# Fitting an antibody to a DUF930 protein

A surface that mixes charged side chains, nonpolar patches and exposed backbone poses a chemical problem: a binder must cover the greasy parts while replacing the water it strips from polar groups. Here that surface belonged to a DUF930 domain-containing protein from Hyphomicrobiales, and the binder was an antibody Fv.

Target sequence: MVRTAVASIIAALILFSGPASASDKLQKHLEDILKRMDPATRLEQVCDAEAMKRINRDNRELRIDRSVVSAITEPRVKGDTLSGSGAAFRSRGKWYQYSFTCKATPDRLRVISFEYKVGHEIPEAQWSQHGLYQ

Starting antibody: VH: EVQLVESGGGLVQPGRSLTLSCGASGFTFSDYAMHWVRQAPGKGLEWVSGILRGGGRTGYADSVKGRFIISRDNAKNSLYLHMRSLTAEDTALYYCAKSLHAGDYNFHALGYWGQGTLVTVSS VL: QSVLTQPPSVSAAPGQKVAISCSGSTSIIEQYYVSWYQQFPGTAPKLLLYDNNKRPSGIPDRFSGSKSGTSATLGITGLQTGDEAVYFCSTRQSLRITLLFGGGTKLTVL

A model of the two together, with the target as the first chain:
């Protein structure tokens, strides 16, 4: 729920932008939630949210509803940058591999830059070994 | 209040399988990550496996990966550990543990523990 | 247990204080929250501290936690004979679903 709720709230901010003052209050609430997480989890969460935002924007047909940057392999942390080639997103009930580089602010509440490359569909037989779910 | 009751332990021969159960009450089971932790006689704690709320996200210690399967049935408030290819190194008291906080990202603190069920793997 | 290292034992007299260390790599200790557990003989472990230094309800403030560099520390002041137990630290090991326990420290109150 927390991952899904945080990602859903961030996605709602992007898709349903109200007046600047209302958007600012929701952004602050999301930042307060992130601040309660350990630094590694915070970086993971803000990068997962940015991945969904960017990949959905560029590929509207995919309708991505989940992202796990650590699904297949553990991504590397260097400074406030998270990168890896073992990430996965869920699109219309199927999981796809992607690679990414995500640079966050020092407090890890916002993403400065995000680059990605969509890869192959992950066969359903492999989902359980990667902790992916139906 | 919060209660976790493990069952299914016993004496088994090496190479056999065993399924452990943990019945939960006193909280909304489906809101929490759940874990199995074991303790060999006279030894320390070893995390075995964990499962997030929906049951789709799981993790395993290297020592059990490929042999053990964790699962949950949220309708029955039950956690399971299916253990295959047991060896003497699997002999331990197996605890069911509940995360302190609800949600999938705060699973790291084990706020509540059962009393354990003993598994003895011996010829 | 090569990742989280605790001293096997520590001791002190009633009324005194002790520090129990939990050493790990920078990538674990700096990045993940540390939890501490107390275990008396024949009982299940009990959560003592979470999120480095937070106490669950019912844990007195003479139990405290801190982190510095590659080490986390459980501090206990005003030692009582009832504090004699084994103490374990724990952290996540990665962004995947993994937990790790230290080897445990037996506290003797003399």
């Amino acid at each position: 729920m927390v991952r899904t709720a945080v990602a859903s709230i961030i996605a709602a901010l992007i898709l349903f932008s109200g007046p600047a003052s209302a958007s600012d209050k929701l952004q602050k609430h999301l930042e307060d939630i992130l601040k309660r997480m350990d630094p590694a989890t915070r970086l993971e969460q803000v990068c997962d949210a940015e991945a969904m935002k960017r990949i959905n924007r560029d590929n509207r047909e995919l309708r991505i509803d989940r992202s796990v940057v650590s699904a297949i392999t553990e991504p590397r942390v260097k400074g406030d940058t998270l990168s890896g080639s073992g990430a996965a997103f869920r699109s219309r009930g199927k999981w796809y591999q992607y690679s990414f580089t995500c640079k966050a602010t020092p407090d890890r509440l916002r993403v400065i830059s995000f680059e990605y490359k969509v890869g192959h569909e992950i066969p359903e037989a492999q989902w359980s070994q990667h902790g992916l779910y139906q | 209040e919060v209660q976790l009751v493990e069952s299914g332990g016993g004496l088994v021969q090496p190479g056999r399988s065993l399924t452990l159960s943990c019945g939960a009450s006193g909280f909304t089971f489906s809101d929490y990550a759940m874990h199995w932790v074991r303790q060999a006689p006279g030894k320390g704690l070893e995390w075995v496996s964990g499962i997030l709320r929906g049951g789709g996200r799981t993790g395993y210690a290297d020592s059990v990966k490929g042999r053990f399967i964790i699962s949950r049935d949220n309708a029955k408030n039950s956690l399971y550990l299916h253990m295959r290819s047991l060896t003497a190194e699997d002999t331990a008291l197996y605890y069911c543990a509940k995360s302190l906080h609800a949600g999938d990202y705060n699973f790291h603190a084990l706020g509540y523990w059962g009393q354990g069920t003993l598994v003895t793997v011996s010829s | 247990q090569s990742v989280l290292t605790q001293p096997p034992s520590v001791s002190a007299a009633p009324g005194q204080k002790v520090a129990i260390s939990c050493s790990g790599s920078t990538s674990i200790i700096e990045q993940y929250y540390v939890s501490w557990y107390q275990q008396f003989p024949g009982t299940a472990p009990k959560l003592l501290l979470y999120d480095n230094n937070k106490r669950p309800s019912g844990i007195p403030d003479r139990f405290s936690g801190s982190k510095s560099g590659t080490s986390a520390t459980l501090g206990i002041t005003g030692l009582q004979t009832g504090d004699e137990a084994v103490y374990f630290c724990s952290t996540r090991q990665s962004l995947r679903i993994t937990l790790l326990f230290g080897g445990g420290t037996k506290l003797t109150v003399l």

Every structure and binding outcome here was computed, not measured. Antibody residues are labelled heavy or light, and numbering runs sequentially along each chain. Each mutant was built from and compared with the reference, the best design up to that point.

## 1. Heavy R53A + light L95H + light R96W

This triple mutant was predicted to bind far worse than the starting antibody, which remained the reference. Light L95 had nestled against target A40, E44, E74 and P75, while light R96 hydrogen-bonded to the backbone of target S70 and A71. Heavy R53 had no stable contact.

The mutant could not be placed reliably on the target. Histidine is more polar than leucine, and tryptophan lacks arginine's flexible array of hydrogen-bond donors, so either light mutation could have disrupted the fit.

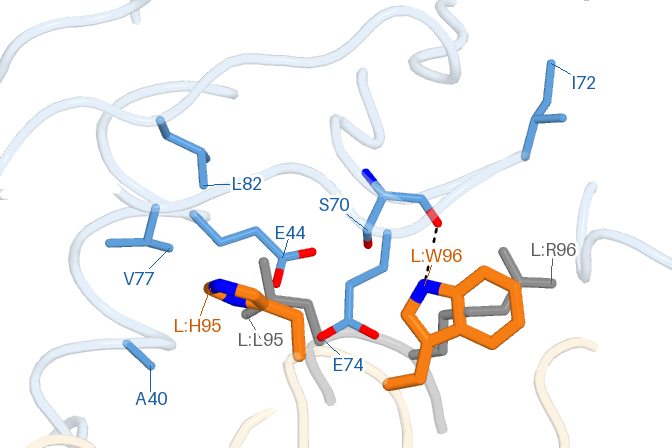
Light L95H + R96W, with old side chains in gray, new ones in orange, and target residues including A40, E44, S70 and E74 in blue. Each close-up shows one of several predicted models, with close polar atoms joined by dashes; only those that persist from model to model count as bonds in the text.

## 2. Heavy F107Y

Heavy F107Y left predicted binding essentially unchanged and was not kept. Neither ring made steady contact from this CDR-H3 position, so the added hydroxyl apparently had nothing to offer the target.

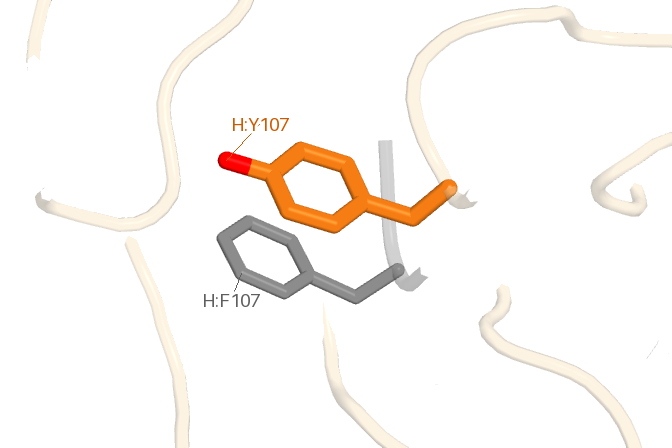
Heavy F107Y, with no target residue near enough to draw.

## 3. Heavy G56H + heavy A102V + light E30F + light L95R

Together, these mutations were predicted to diminish binding sharply, and they were discarded. Heavy G56 had only grazed target G131 to Y133, light E30 had brushed target P39, and heavy A102 had no lasting contact.

Light L95 was the only firmly engaged residue replaced, and a long, charged arginine may have suited its niche poorly. With several changes and no trustworthy bound structure, that remained an inference.

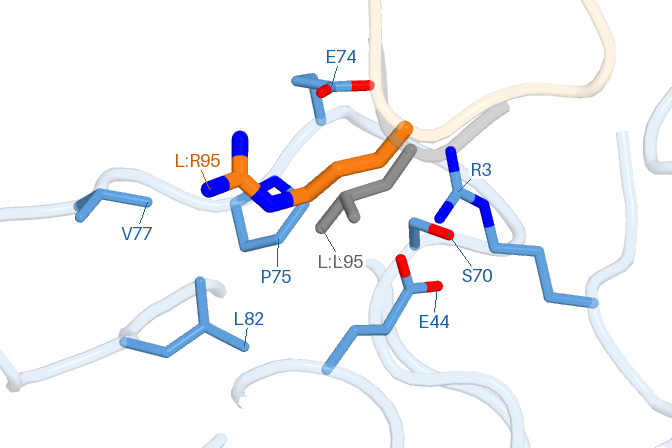
Light L95R among target E44, S70, E74, P75 and L82.

## 4. Heavy F107Y + heavy H108N + light Y33W

This combination was predicted to bind better and became the reference. Light Y33 had hydrogen-bonded to the backbone of target R36 and M37 and rested on target M37 and D38. Tryptophan gave up those bonds but covered the whole stretch from target R36 to P39. Elsewhere, heavy N106 gained a hydrogen bond to the target R36 backbone, light L95 reached target L82, and the light R96 backbone bonded to target E74.

The broader ring was a plausible cause, since neither mutated heavy position held a contact and heavy F107Y alone had been neutral. An indirect contribution from the heavy mutations could not be excluded.

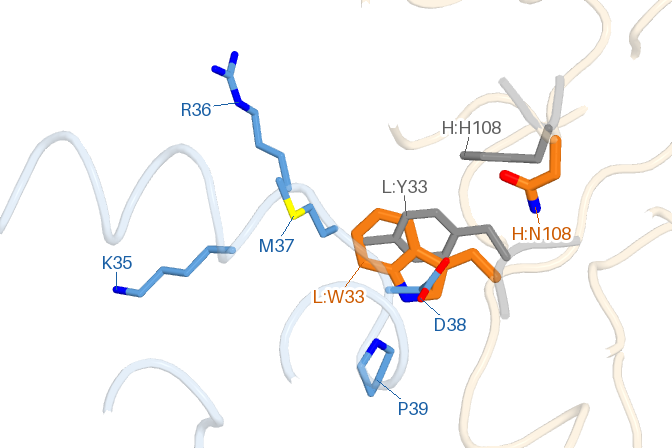
Light Y33W + heavy H108N, shown with target K35 through P39.

## 5. Heavy G56L + heavy Y105H + light R92M

The mutant was predicted to bind much worse and was dropped. Heavy Y105 had lain against target V6, M37 and Q45, hydrogen-bonding to the last, and light R92 had bonded to target T41. Heavy G56 had skimmed the target's C-terminal tail.

No dependable complex emerged. Histidine offers less nonpolar surface than tyrosine, methionine cannot donate arginine's hydrogen bonds, and leucine needs more room than glycine; any of these might have mattered.

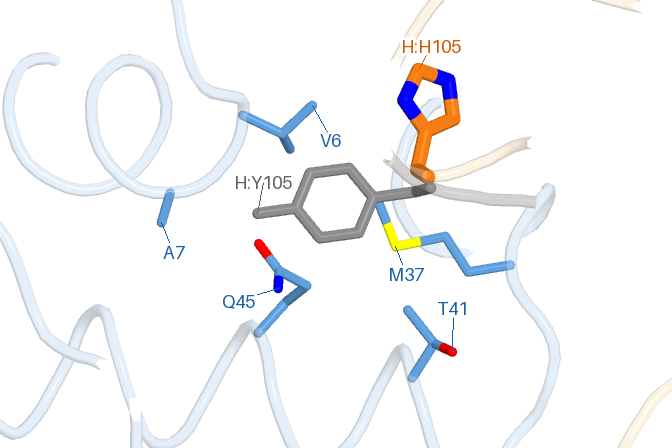
Heavy Y105H, overlaid on the reference's pose, near target V6, M37, T41 and Q45.

## 6. Heavy Y105F + light Y32L

Replacing these two tyrosines was predicted to diminish binding greatly, so both stayed. Phenylalanine preserved the heavy Y105 ring but removed the hydroxyl available to bond with target Q45. Leucine removed the flat face that light Y32 had presented to target A40. The mutant's binding geometry was uncertain, and the two effects could not be separated.

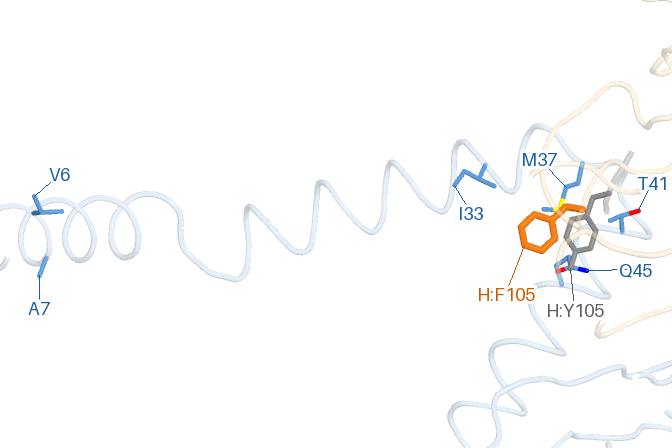
Heavy Y105F beside target V6, I33, M37 and Q45.

## 7. Heavy S30Y + heavy R53K + light L95T + light R96T

Far worse binding was predicted for this set, which was rejected. Heavy S30 had lacked a steady partner, and heavy R53 had merely brushed target T4. By contrast, light L95 had sat among target A40, E44, P75 and L82, and light R96 had bonded to the backbone of target S70 to I72. Short, branched threonines probably could neither fill that space nor span that distance, although no reliable structure was available to show it.

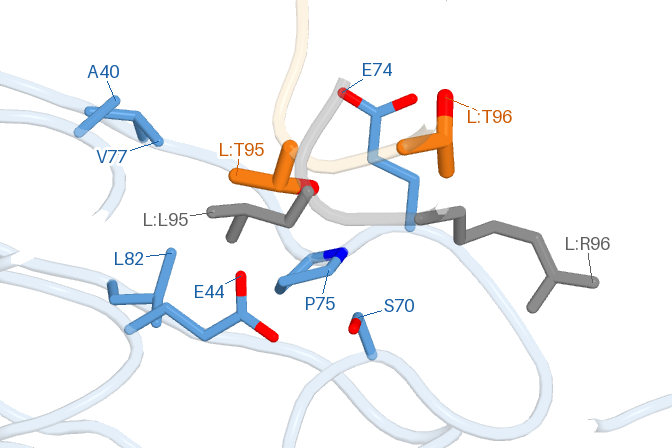
Light L95T + R96T with target A40, E44, S70, E74, P75 and L82.

## 8. Heavy F29L + heavy G54L + heavy S99T + light Q31E

These mutations were predicted to boost binding, and all were carried forward. Light E31 retained glutamine's backbone-to-backbone hydrogen bond with target A40, while its hydrogen bond to target R108 became a salt bridge. Heavy R57 also gained contact with target G131, and light R96 settled against target E74.

Glutamate adds a complementary charge with little change of shape, making it the likeliest contributor, though it was not tested alone. The mutated heavy positions had no consistent contacts before or after.

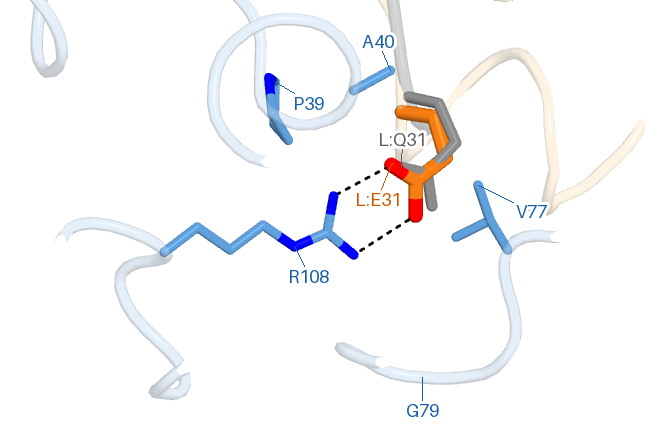
Light Q31E near target P39, A40 and R108.

## 9. Light T98P

Light T98P was predicted to bind better and became the reference. Neither threonine nor proline engaged the target directly, yet the interface shifted. Light R92 gained a salt bridge with target E44, heavy R57 met target V68, and heavy T58 paired its backbone with that of target G131. Heavy N106 lost its bond to target R36.

Proline restricts backbone motion, so it may have held CDR-L3 in a more suitable shape.

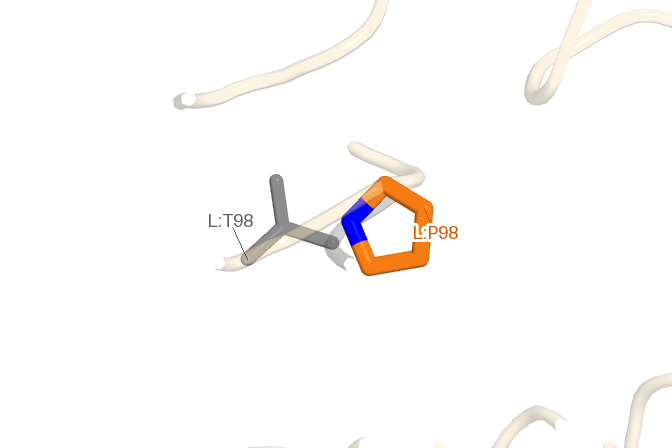
Light T98P, with the earlier antibody overlaid on the new pose and no target residue within drawing range.

## 10. Heavy G111A + light L99R

This pair was predicted to bind about as well as the reference and was not adopted. Neither position had a steady target contact before or after, which may explain why even a new charge made little difference.

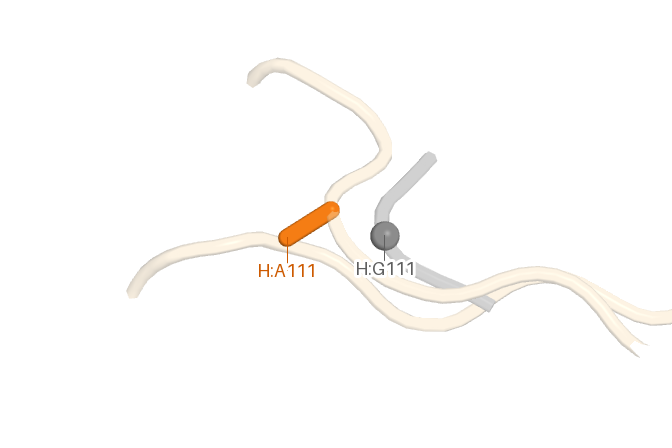
Heavy G111A, with no target residue close enough to show.

## 11. Heavy N106H + light E31R + light D51G

This trio was predicted to diminish binding severely and was set aside. Light R31 still touched target A40, but glutamate's hydrogen bonds there and its salt bridge with target R108 disappeared. Placing like charges together was probably costly.

Heavy N106H and light D51G each removed a faint contact with target R36, light S94 lost its bond to target E74, and light L95 left target A40. New CDR-H2 contacts with target R66 and Y133 evidently did not compensate.

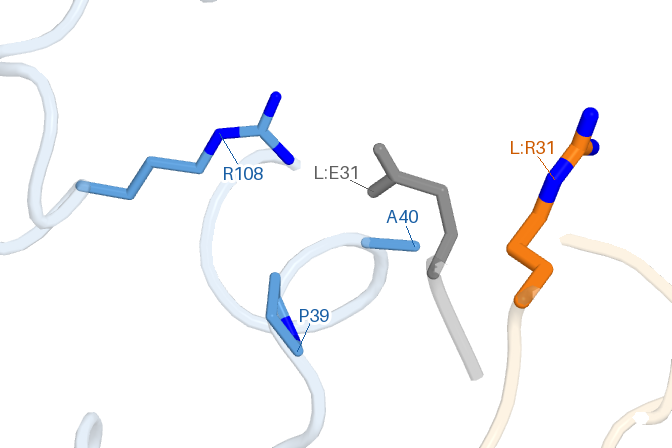
Light E31R with target P39, A40 and R108.

## 12. Heavy R53G + heavy A109G

The two glycine mutations were predicted to boost binding and joined the reference. Neither position had a persistent target contact in either design, so the contacts did not explain the gain. Greater freedom in CDR-H2 or CDR-H3 was one possibility.

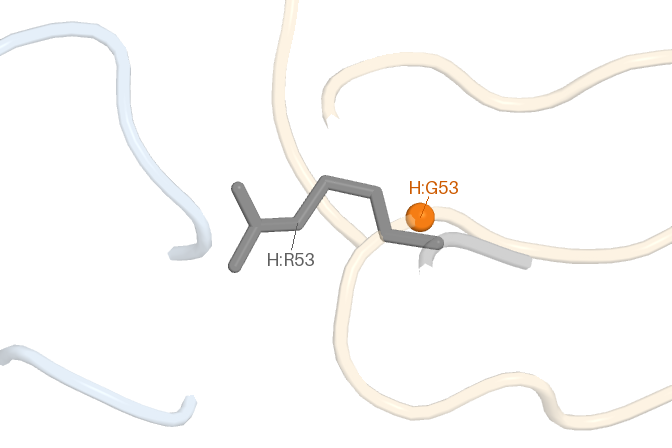
Heavy R53G, with no target residue near enough to appear.

## 13. Heavy G55T + light D51G

This mutant was predicted to bind worse, and the reference stood. Heavy T55 leaned on target Y133, which glycine had only skimmed, while light position 51 had no steady contact either way. However, light E31 lost its hydrogen bonds to target A40, and light L95 also parted from that residue. These losses may have outweighed the local gain.

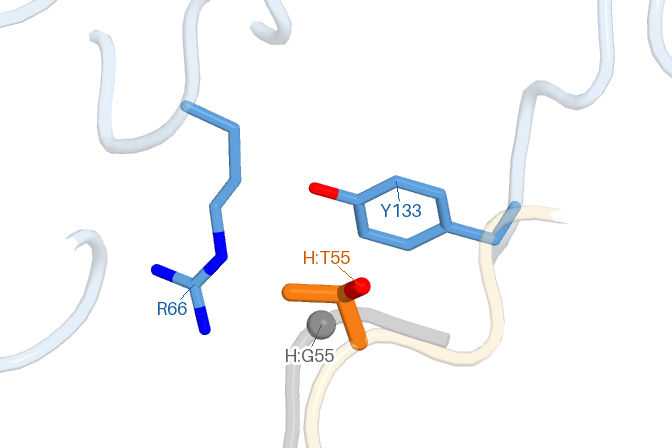
Heavy G55T beside target R66 and Y133.

## 14. Heavy L54F + light E31T

The pair was predicted to diminish binding and was not retained. Heavy L54 had lightly touched target A5 and S8; phenylalanine lay against target T4 and A5, and its backbone bonded to target R66. Light T31, shorter than glutamate and uncharged, lost the target R108 salt bridge and the hydrogen bonds to target A40. Light S94 and L95 also lost contacts, again suggesting that extra CDR-H2 contact could not repay a loosened light chain.

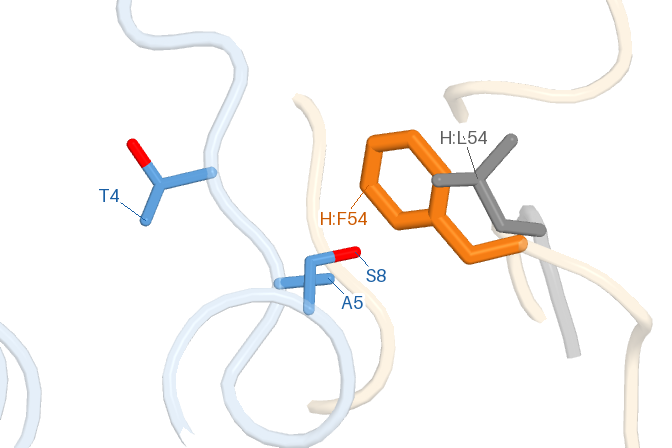
Heavy L54F near target T4, A5 and S8.

## The resulting antibody

Mutant 12 was the best overall, with a confidently modelled interface and far better predicted binding than the start. It carried heavy F29L + R53G + G54L + S99T + F107Y + H108N + A109G and light Q31E + Y33W + T98P.

Final sequence: VH: EVQLVESGGGLVQPGRSLTLSCGASGFTLSDYAMHWVRQAPGKGLEWVSGILGLGGRTGYADSVKGRFIISRDNAKNSLYLHMRSLTAEDTALYYCAKTLHAGDYNYNGLGYWGQGTLVTVSS VL: QSVLTQPPSVSAAPGQKVAISCSGSTSIIEEYWVSWYQQFPGTAPKLLLYDNNKRPSGIPDRFSGSKSGTSATLGITGLQTGDEAVYFCSTRQSLRIPLLFGGGTKLTVL

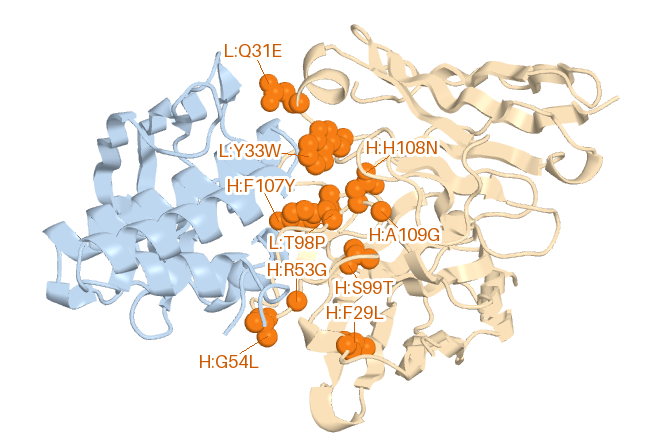
The whole final complex, with the target in pale blue, the antibody in pale orange and side chains changed from the start as orange spheres.

## What the target wants

Because most mutations came in groups, these preferences are largely inferred. In CDR-L1, the predictions favor an acid at light 31 facing target R108, an aromatic ring at light 32 against target A40, and a broad ring at light 33 over target R36 to D38. In CDR-L3, they favor arginine at light 92 for target T41 and E44, leucine at light 95 near target P75 and L82, and arginine at light 96 for the backbone of target S70 to I72. Proline at light 98 appears to help indirectly.

On the heavy chain, they favor keeping tyrosine at 105 against target V6, I33, M37 and Q45. Heavy R57 and T58, never varied, complete the modelled interface with a salt bridge to target E44 and a backbone bond to target G131, respectively.

The predictions argue against a positive or short side chain at light 31, polar replacements for light L95, and added CDR-H2 bulk when it comes with weaker light-chain contacts around target A40.